# Reshaping an antibody interface with 7,8-dihydroneopterin aldolase

The target is 7,8-dihydroneopterin aldolase from Actinomycetota: MAVTQPSNSDCIQLRGLRVVCVVGVLPEERERAQPLELDIDIYSDLSAAGDSDDLQDTVDYGSVAQTIEEICLEAKVQLLERLAQLVAERLLELDGVSTVEVTVKKIRPPVPSDLNFSAVRVTRHRQRT

The starting antibody Fv is: VH: QVHLVQSGAEVKKPGASVKVSCKASGYDFDDYAVHWVRQAPGQRLEWMGWIMPGYNHTRYSQKFQDRVTITRDTSASTAYMELSSLRSEDTAVYYCALEDIYSTSYSFEIWGQGTMVTVSS VL: DIVMTQSPDSLAVSLGERATINCKSSQNLLFSGYQKNLLAWYQQKPGQPPKLLFYWASTRASGVPDRFSGSGSGTDFTLTISSLQAEDVAVYYCHQNLKLPSTFGGGTKVEIK

Structure prediction before any mutation:
Amino acid sequence: MAVTQPSNSDCIQLRGLRVVCVVGVLPEERERAQPLELDIDIYSDLSAAGDSDDLQDTVDYGSVAQTIEEICLEAKVQLLERLAQLVAERLLELDGVSTVEVTVKKIRPPVPSDLNFSAVRVTRHRQRT
Amino acid sequence: QVHLVQSGAEVKKPGASVKVSCKASGYDFDDYAVHWVRQAPGQRLEWMGWIMPGYNHTRYSQKFQDRVTITRDTSASTAYMELSSLRSEDTAVYYCALEDIYSTSYSFEIWGQGTMVTVSS
Amino acid sequence: DIVMTQSPDSLAVSLGERATINCKSSQNLLFSGYQKNLLAWYQQKPGQPPKLLFYWASTRASGVPDRFSGSGSGTDFTLTISSLQAEDVAVYYCHQNLKLPSTFGGGTKVEIK
């Protein structure tokens, strides 16, 4: 199945967004919040903002970060896949956004192995309607 | 590394409130949950509550739920514990302690020096 | 709440002899995800805050002398001082932070006989 590619490679990046929230399936994970780290790529044509120097012509990444934090706090999901999808879907509602790539990292993965993190990465595209 | 300095000793009358501060230095305060633990003279350590970084998630021991408020000011790297409606049995040393939220130890690795709060008429 | 019960309440031991402190929890402290018992030991000397000795029941914190050892699993845990030194006079606490509220044992006062 062919995946629709963004029309250009311009993107706004958020890297290392730290959020503390409830996520996971284990009883211990349901008991209390844990640290997550998110990386976000928001694909949008940035040429207008580059020309105008006007905040109204771009995506406000401060507002994006706050929106992501609110989703993480409220969702209390079991799976990182679900959280990544909820974040991507919300960000695709922003004007001018064509594609969103969301990585959600569990910094304290609940496994005996010595891992730095476990993560999911999803890519979601705006649907044409 | 991280050093915790608590505010000085307090003497209060019954019915008053006390607010104890716990200032962190030498490290990223947002890497830690701040726990508050008290110890009455000759008694065991008693957990009062904690605050996580970020959206200031708090949990309180049921014993203190109606009287304790734990807050944090990230710009000052400082946590606060306020205990209201003080009674003589609240006379204790109050500690702040840090749990590294990125560690799997679930232990309190760093402790403040303690703040003596004396409640007497 | 998870109740932590220590025994004995106090212990007098001659210098160079073994001291043994027991801790029982009312619930299993094994965190299945990490396969670790979330039990910590603290040492508290007069006028000082507690100092972490062990986490995960048996893992030594930095700077803790080799004469200290922690053992046990599930609900039964032990702190051992193989050869008591003068500076080991303190109150020792076990602690669980698996489930909130976080709870401590009643303490064991170790003295020189």
């Amino acid at each position: 199945m062919a995946v629709t590619q963004p029309s250009n490679s311009d993107c706004i990046q958020l890297r290392g967004l730290r959020v503390v929230c409830v996520v996971g399936v284990l009883p211990e994970e349901r008991e209390r919040a844990q640290p997550l780290e998110l990386d976000i790529d928001i694909y949008s044509d940035l040429s207008a903002a580059g020309d105008s120097d006007d905040l109204q012509d771009t995506v406000d990444y401060g507002s994006v970060a706050q929106t992501i934090e609110e989703i993480c706090l409220e969702a209390k999901v079991q799976l990182l896949e679900r959280l990544a999808q909820l974040v991507a879907e919300r960000l695709l509602e922003l004007d001018g956004v064509s594609t969103v790539e969301v990585t959600v990292k569990k910094i304290r993965p609940p496994v005996p192995s010595d891992l730095n993190f476990s993560a999911v990465r999803v890519t979601r595209h705006r649907q044409r309607t | 590394q991280v050093h915790l300095v608590q505010s000085g000793a307090e003497v209060k009358k019954p019915g008053a409130s006390v607010k104890v501060s716990c200032k962190a230095s030498g490290y990223d305060f947002d890497d830690y949950a701040v726990h508050w633990v008290r110890q009455a003279p000759g008694q065991r350590l008693e957990w009062m509550g904690w605050i996580m970084p970020g959206y200031n998630h708090t949990r309180y021991s049921q014993k203190f739920q109606d009287r304790v408020t734990i807050t944090r000011d990230t710009s000052a790297s400082t946590a606060y514990m306020e205990l209201s409606s003080l009674r003589s049995e609240d006379t204790a040393v109050y500690y702040c302690a840090l749990e590294d939220i990125y560690s799997t130890s679930y232990s309190f690795e760093i402790w403040g020096q303690g703040t003596m709060v004396t409640v007497s008429s | 709440d998870i109740v932590m019960t220590q025994s004995p309440d106090s212990l007098a031991v001659s210098l160079g002899e073994r001291a043994t402190i027991n801790c029982k929890s009312s619930q299993n402290l094994l965190f299945s995800g990490y396969q670790k018992n979330l039990l910590a030991w603290y040492q508290q000397k007069p006028g000082q805050p507690p100092k972490l000795l062990f986490y995960w029941a048996s893992t030594r914190a930095s700077g803790v002398p080799d004469r200290f050892s922690g053992s046990g699993s599930g609900t039964d845990f032990t702190l051992t001082i193989s050869s008591l030194q003068a500076e080991d006079v303190a109150v020792y606490y076990c602690h669980q932070n698996l489930k909130l509220p976080s709870t401590f044992g009643g303490g064991t006062k170790v003295e020189i006989k």

All structures and binding effects described here are computed, and none is measured.

## CDR-H3 and the target's arginines

The first mutant is H:Tyr106Ala (H: and L: mark the heavy and light chains, each numbered sequentially; target residues have no prefix). The tyrosine ring lies against Arg32 and Arg108. Removing it is predicted to leave binding about the same, so the starting design remains the running best. Alanine makes no lasting contact, but H:Thr104 now meets Arg108, which may help offset the loss.

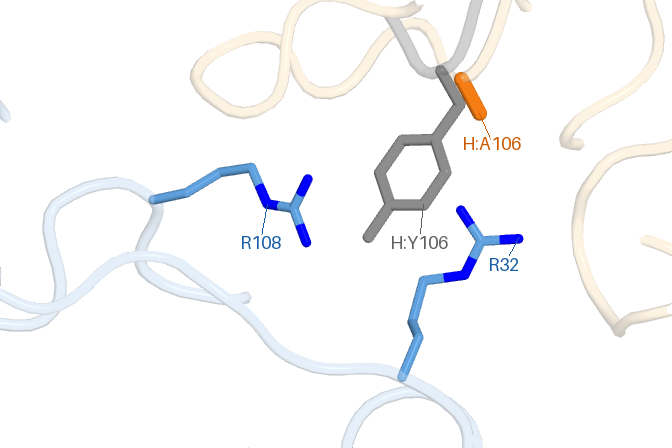
H:Tyr106Ala beside Arg32 and Arg108, with the old side chain in gray, the new one in orange and target residues in blue. Throughout, dashed lines are the polar contacts of just the one model drawn; a bond that most other predictions lack is treated as absent in the text.

## The light chain near Leu26 and Glu28

L:Gly33Arg adds a long, positive side chain to CDR-L1, where glycine only grazes Leu26, Pro110, Val111 and Pro112. The change is predicted to impair binding and is dropped. Arginine reaches Leu26 and Pro110 and forms a salt bridge with Glu29, but it also approaches the positive Lys106, and H:Asp31 loses its salt bridge to Arg18. Repulsion or crowding may outweigh the new contacts.

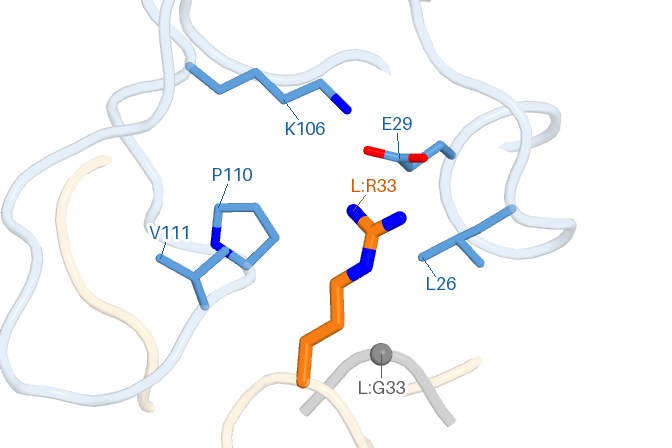
L:Gly33Arg among Leu26, Glu29, Lys106, Pro110 and Val111.

L:Gly33Leu puts an uncharged side chain on the same lightly engaged position. This is predicted to impair binding severely, and glycine stays. The mutant cannot be placed reliably on the target, so there are no contacts to interpret. Since leucine is neutral, the trouble may be bulk, or the loss of a backbone shape that glycine allows.

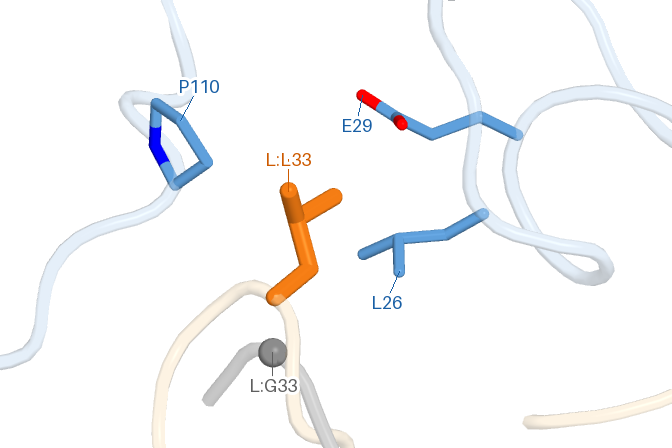
L:Gly33Leu with Leu26, Glu29 and Pro110.

Two residues away, L:Phe31His replaces a phenyl ring that rests against Glu28. Histidine is predicted to improve binding, and this mutant becomes the running best. The new ring keeps the Glu28 contact, while H:His57 gains one with Val20. A smaller, polar ring plausibly suits an acidic neighbor better, although the histidine shows no hydrogen bond or salt bridge to it.

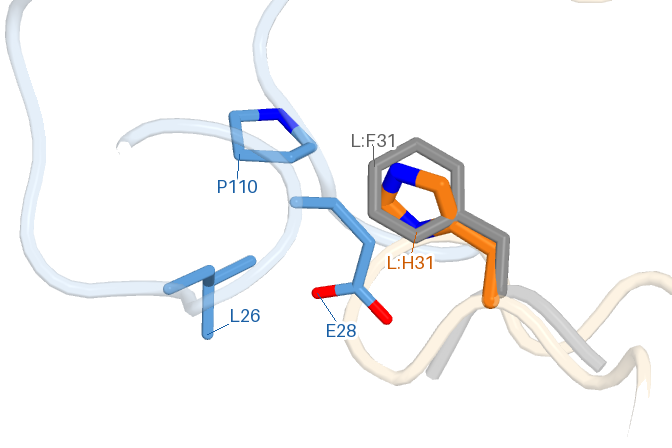
L:Phe31His with Leu26, Glu28 and Pro110.

In CDR-L3, L:Leu98Lys changes a residue that just brushes Glu28. Predicted binding hardly moves, and the change is not kept. Lysine does lie along Glu28 and form a salt bridge with it. The cost of removing water from both charges and restraining a flexible side chain may cancel that attraction.

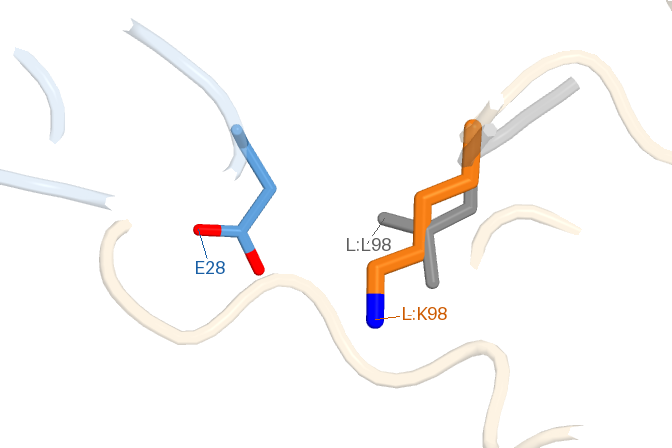
L:Leu98Lys beside Glu28.

## CDR-H3 and CDR-L1 around the Ile107 to Pro112 loop

H:Ile101Gln alters a CDR-H3 residue whose backbone hydrogen-bonds to Arg108. The mutant is predicted to bind about as well as the running best, which stands. Glutamine only skims Pro35, Ile107 and Arg108, while the backbone of H:Asp100 takes up a bond to Arg108.

Elsewhere, H:Met52 gains Pro35 and L:Lys99 pairs with Glu31, but H:His57 and H:Arg59 lose hydrogen bonds to the target backbone and H:Tyr102 no longer leans on Arg18. These gains and losses appear to balance.

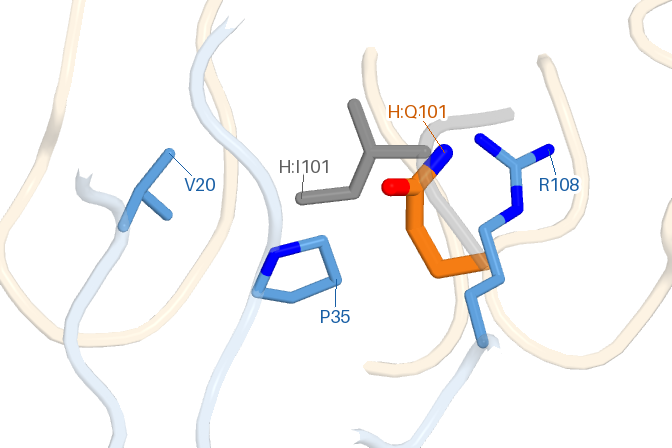
H:Ile101Gln with Val20, Pro35 and Arg108.

L:Gly33Tyr returns to the glycine at the edge of Leu26 and Pro110 to Pro112. It is predicted to impair binding greatly and is discarded. No dependable bound arrangement emerges. With charged, aliphatic and aromatic replacements all disfavored, the likeliest reading is that this position needs glycine's small size or backbone freedom.

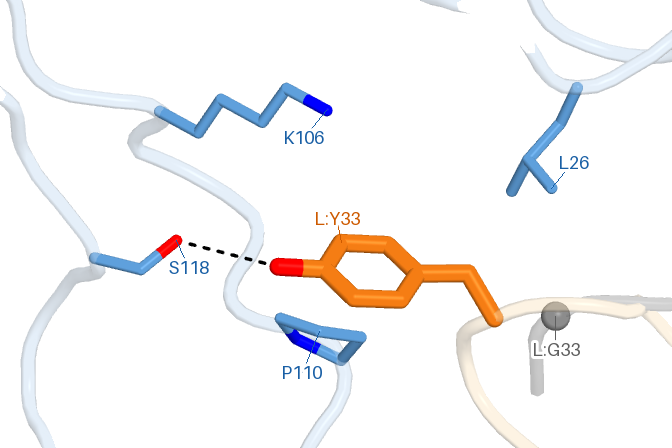
L:Gly33Tyr with Leu26, Lys106, Pro110 and Ser118.

L:Leu30His changes a residue in only faint contact with Glu28. The prediction is essentially unchanged binding, so leucine is retained. Histidine stays just as peripheral, which probably explains the result. Most of the heavy-chain shifts seen with H:Ile101Gln recur here, suggesting that they are not specific to either change.

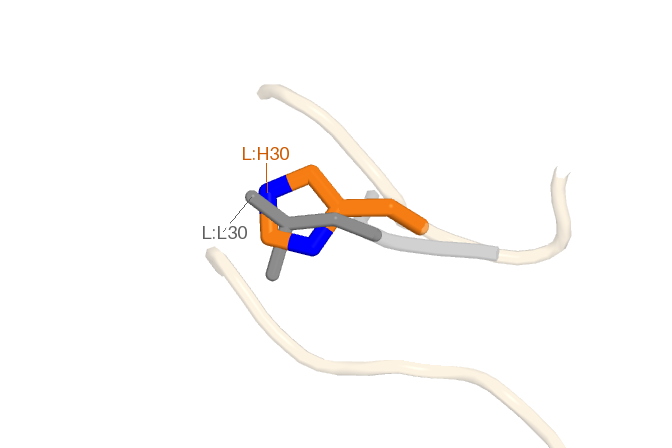
L:Leu30His, with no target residue near enough to be drawn.

H:Tyr102Ile replaces a tyrosine that hydrogen-bonds to Arg18 and sits against Arg18, Pro35 and Ile107. This change is predicted to impair binding and is set aside. Isoleucine holds only Ile107, although H:Asp100 gains its backbone bond to Arg108. The shorter, nonpolar side chain apparently cannot span the patch as the ring and hydroxyl do.

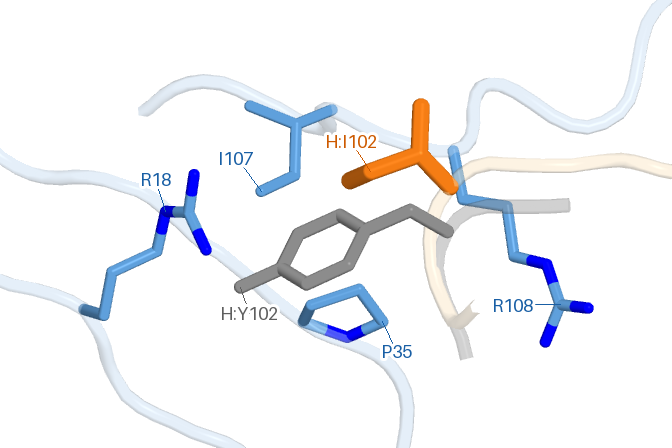
H:Tyr102Ile among Arg18, Pro35, Ile107 and Arg108.

L:His31Arg exchanges the histidine lying against Glu28 for a full positive charge. Arginine is predicted to impair binding sharply, so histidine remains. The modelled complex is too uncertain for contacts to explain why. Because phenylalanine and histidine are both accommodated, a compact ring may matter more here than a charge opposite to that of Glu28.

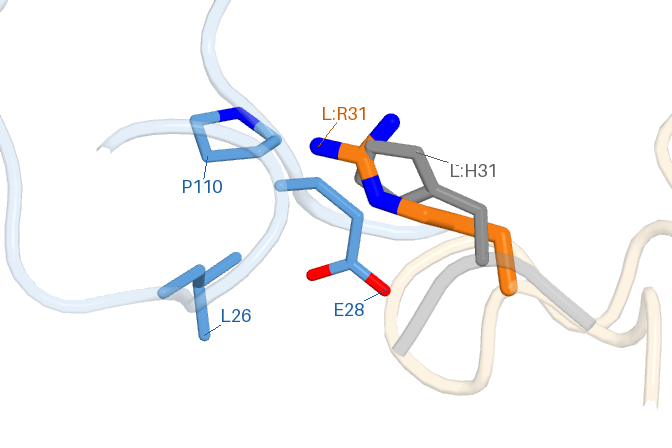
L:His31Arg laid onto the earlier design's pose, with Leu26, Glu28 and Pro110.

L:Tyr34Val shortens a side chain that covers Pro109 and Pro110 and hydrogen-bonds to the backbone of Arg108. The mutant is predicted to improve binding, making L:Phe31His + L:Tyr34Val the running best. Valine keeps only the Pro110 contact.

In the heavy chain, H:Met52 meets Pro35, H:His57 meets Ala33 and the H:Asp100 backbone bonds to Arg108. Meanwhile H:His57 loses its bond to Val20, and H:Tyr102 its packing with Arg18 and Pro35. Several of these shifts also occur in neutral mutants, so the contacts do not clearly explain the gain. An aliphatic group may simply fit beside the proline-rich loop more easily than tyrosine.

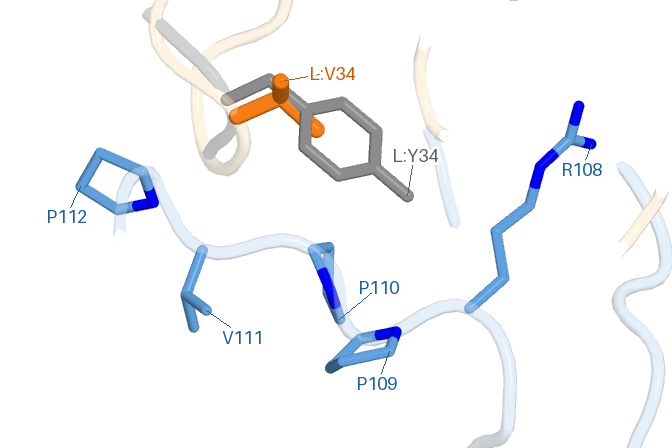
L:Tyr34Val along Arg108, Pro109, Pro110, Val111 and Pro112.

## The flanks at Glu28, Val20 and Pro110

L:Leu98Met revisits the CDR-L3 leucine, now in glancing contact with Glu28 and Arg32. Binding is predicted to stay level, and the running best is unchanged. Methionine settles against Glu28, but neighboring L:Asn97 loses a hydrogen bond to Arg32, possibly an even trade. As with lysine, closer contact with Glu28 brings no evident benefit.

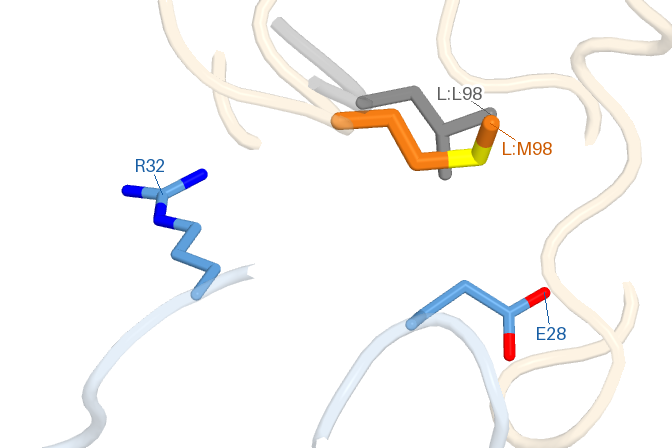
L:Leu98Met with Glu28 and Arg32.

In CDR-H2, H:Tyr55Asn replaces a ring resting on the helix residues Glu69 and Leu73. The change is predicted to improve binding and joins the running best. Asparagine lies instead against the strand residues Val19 and Val20, and hydrogen-bonds to the Val20 backbone. Its short amide probably suits the backbone exposed there, to which H:His57 no longer bonds.

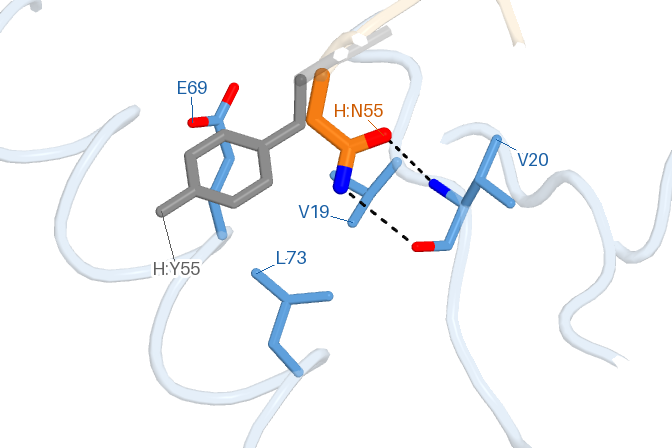
H:Tyr55Asn with Val19, Val20, Glu69 and Leu73.

L:Val34Leu lengthens the CDR-L1 side chain that touches Pro110. No appreciable difference in binding is predicted, and valine is kept. Leucine makes the same contact, which suggests that either modest aliphatic group is enough.

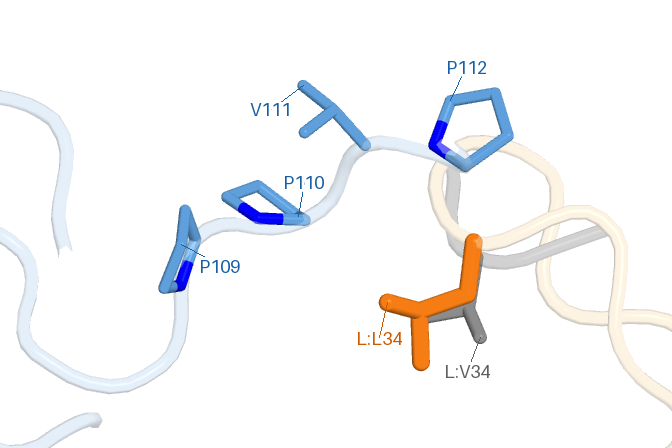
L:Val34Leu along Pro109, Pro110, Val111 and Pro112.

## The whole interface

The best design overall is L:Phe31His + L:Tyr34Val + H:Tyr55Asn. It is predicted to bind far better than the starting Fv, and its interface is modelled with confidence.

Its sequence is: VH: QVHLVQSGAEVKKPGASVKVSCKASGYDFDDYAVHWVRQAPGQRLEWMGWIMPGNNHTRYSQKFQDRVTITRDTSASTAYMELSSLRSEDTAVYYCALEDIYSTSYSFEIWGQGTMVTVSS VL: DIVMTQSPDSLAVSLGERATINCKSSQNLLHSGVQKNLLAWYQQKPGQPPKLLFYWASTRASGVPDRFSGSGSGTDFTLTISSLQAEDVAVYYCHQNLKLPSTFGGGTKVEIK

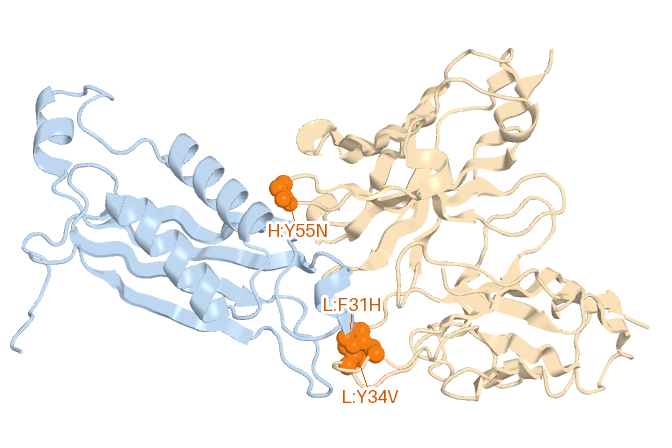
The final complex, with the target in pale blue, the binder in pale orange and the side chains that differ from the start as orange spheres.

The predictions favor a binder that engages the target's arginines. H:Glu99 forms salt bridges with Arg32 and Arg108, the backbones of H:Asp100 and H:Ser103 bond to Arg108, and L:Asn97 bonds to Arg32, though no mutant tests these positions. At H:102, tyrosine is preferred to isoleucine and reaches both Arg18 and Ile107.

Around this center, the predictions favor compact side chains: a polar ring at L:31 against Glu28, valine or leucine at L:34 against Pro110, and a short amide at H:55 for the Val20 backbone. Positions H:101, H:106, L:30 and L:98 tolerate the replacements tried but gain nothing from them. The changes to avoid are bulky residues in place of L:Gly33, arginine at L:31 and an aliphatic substitute such as isoleucine for H:Tyr102. Adding positive charge near Glu28 and Glu29 brings no predicted gain in binding, even where a salt bridge forms.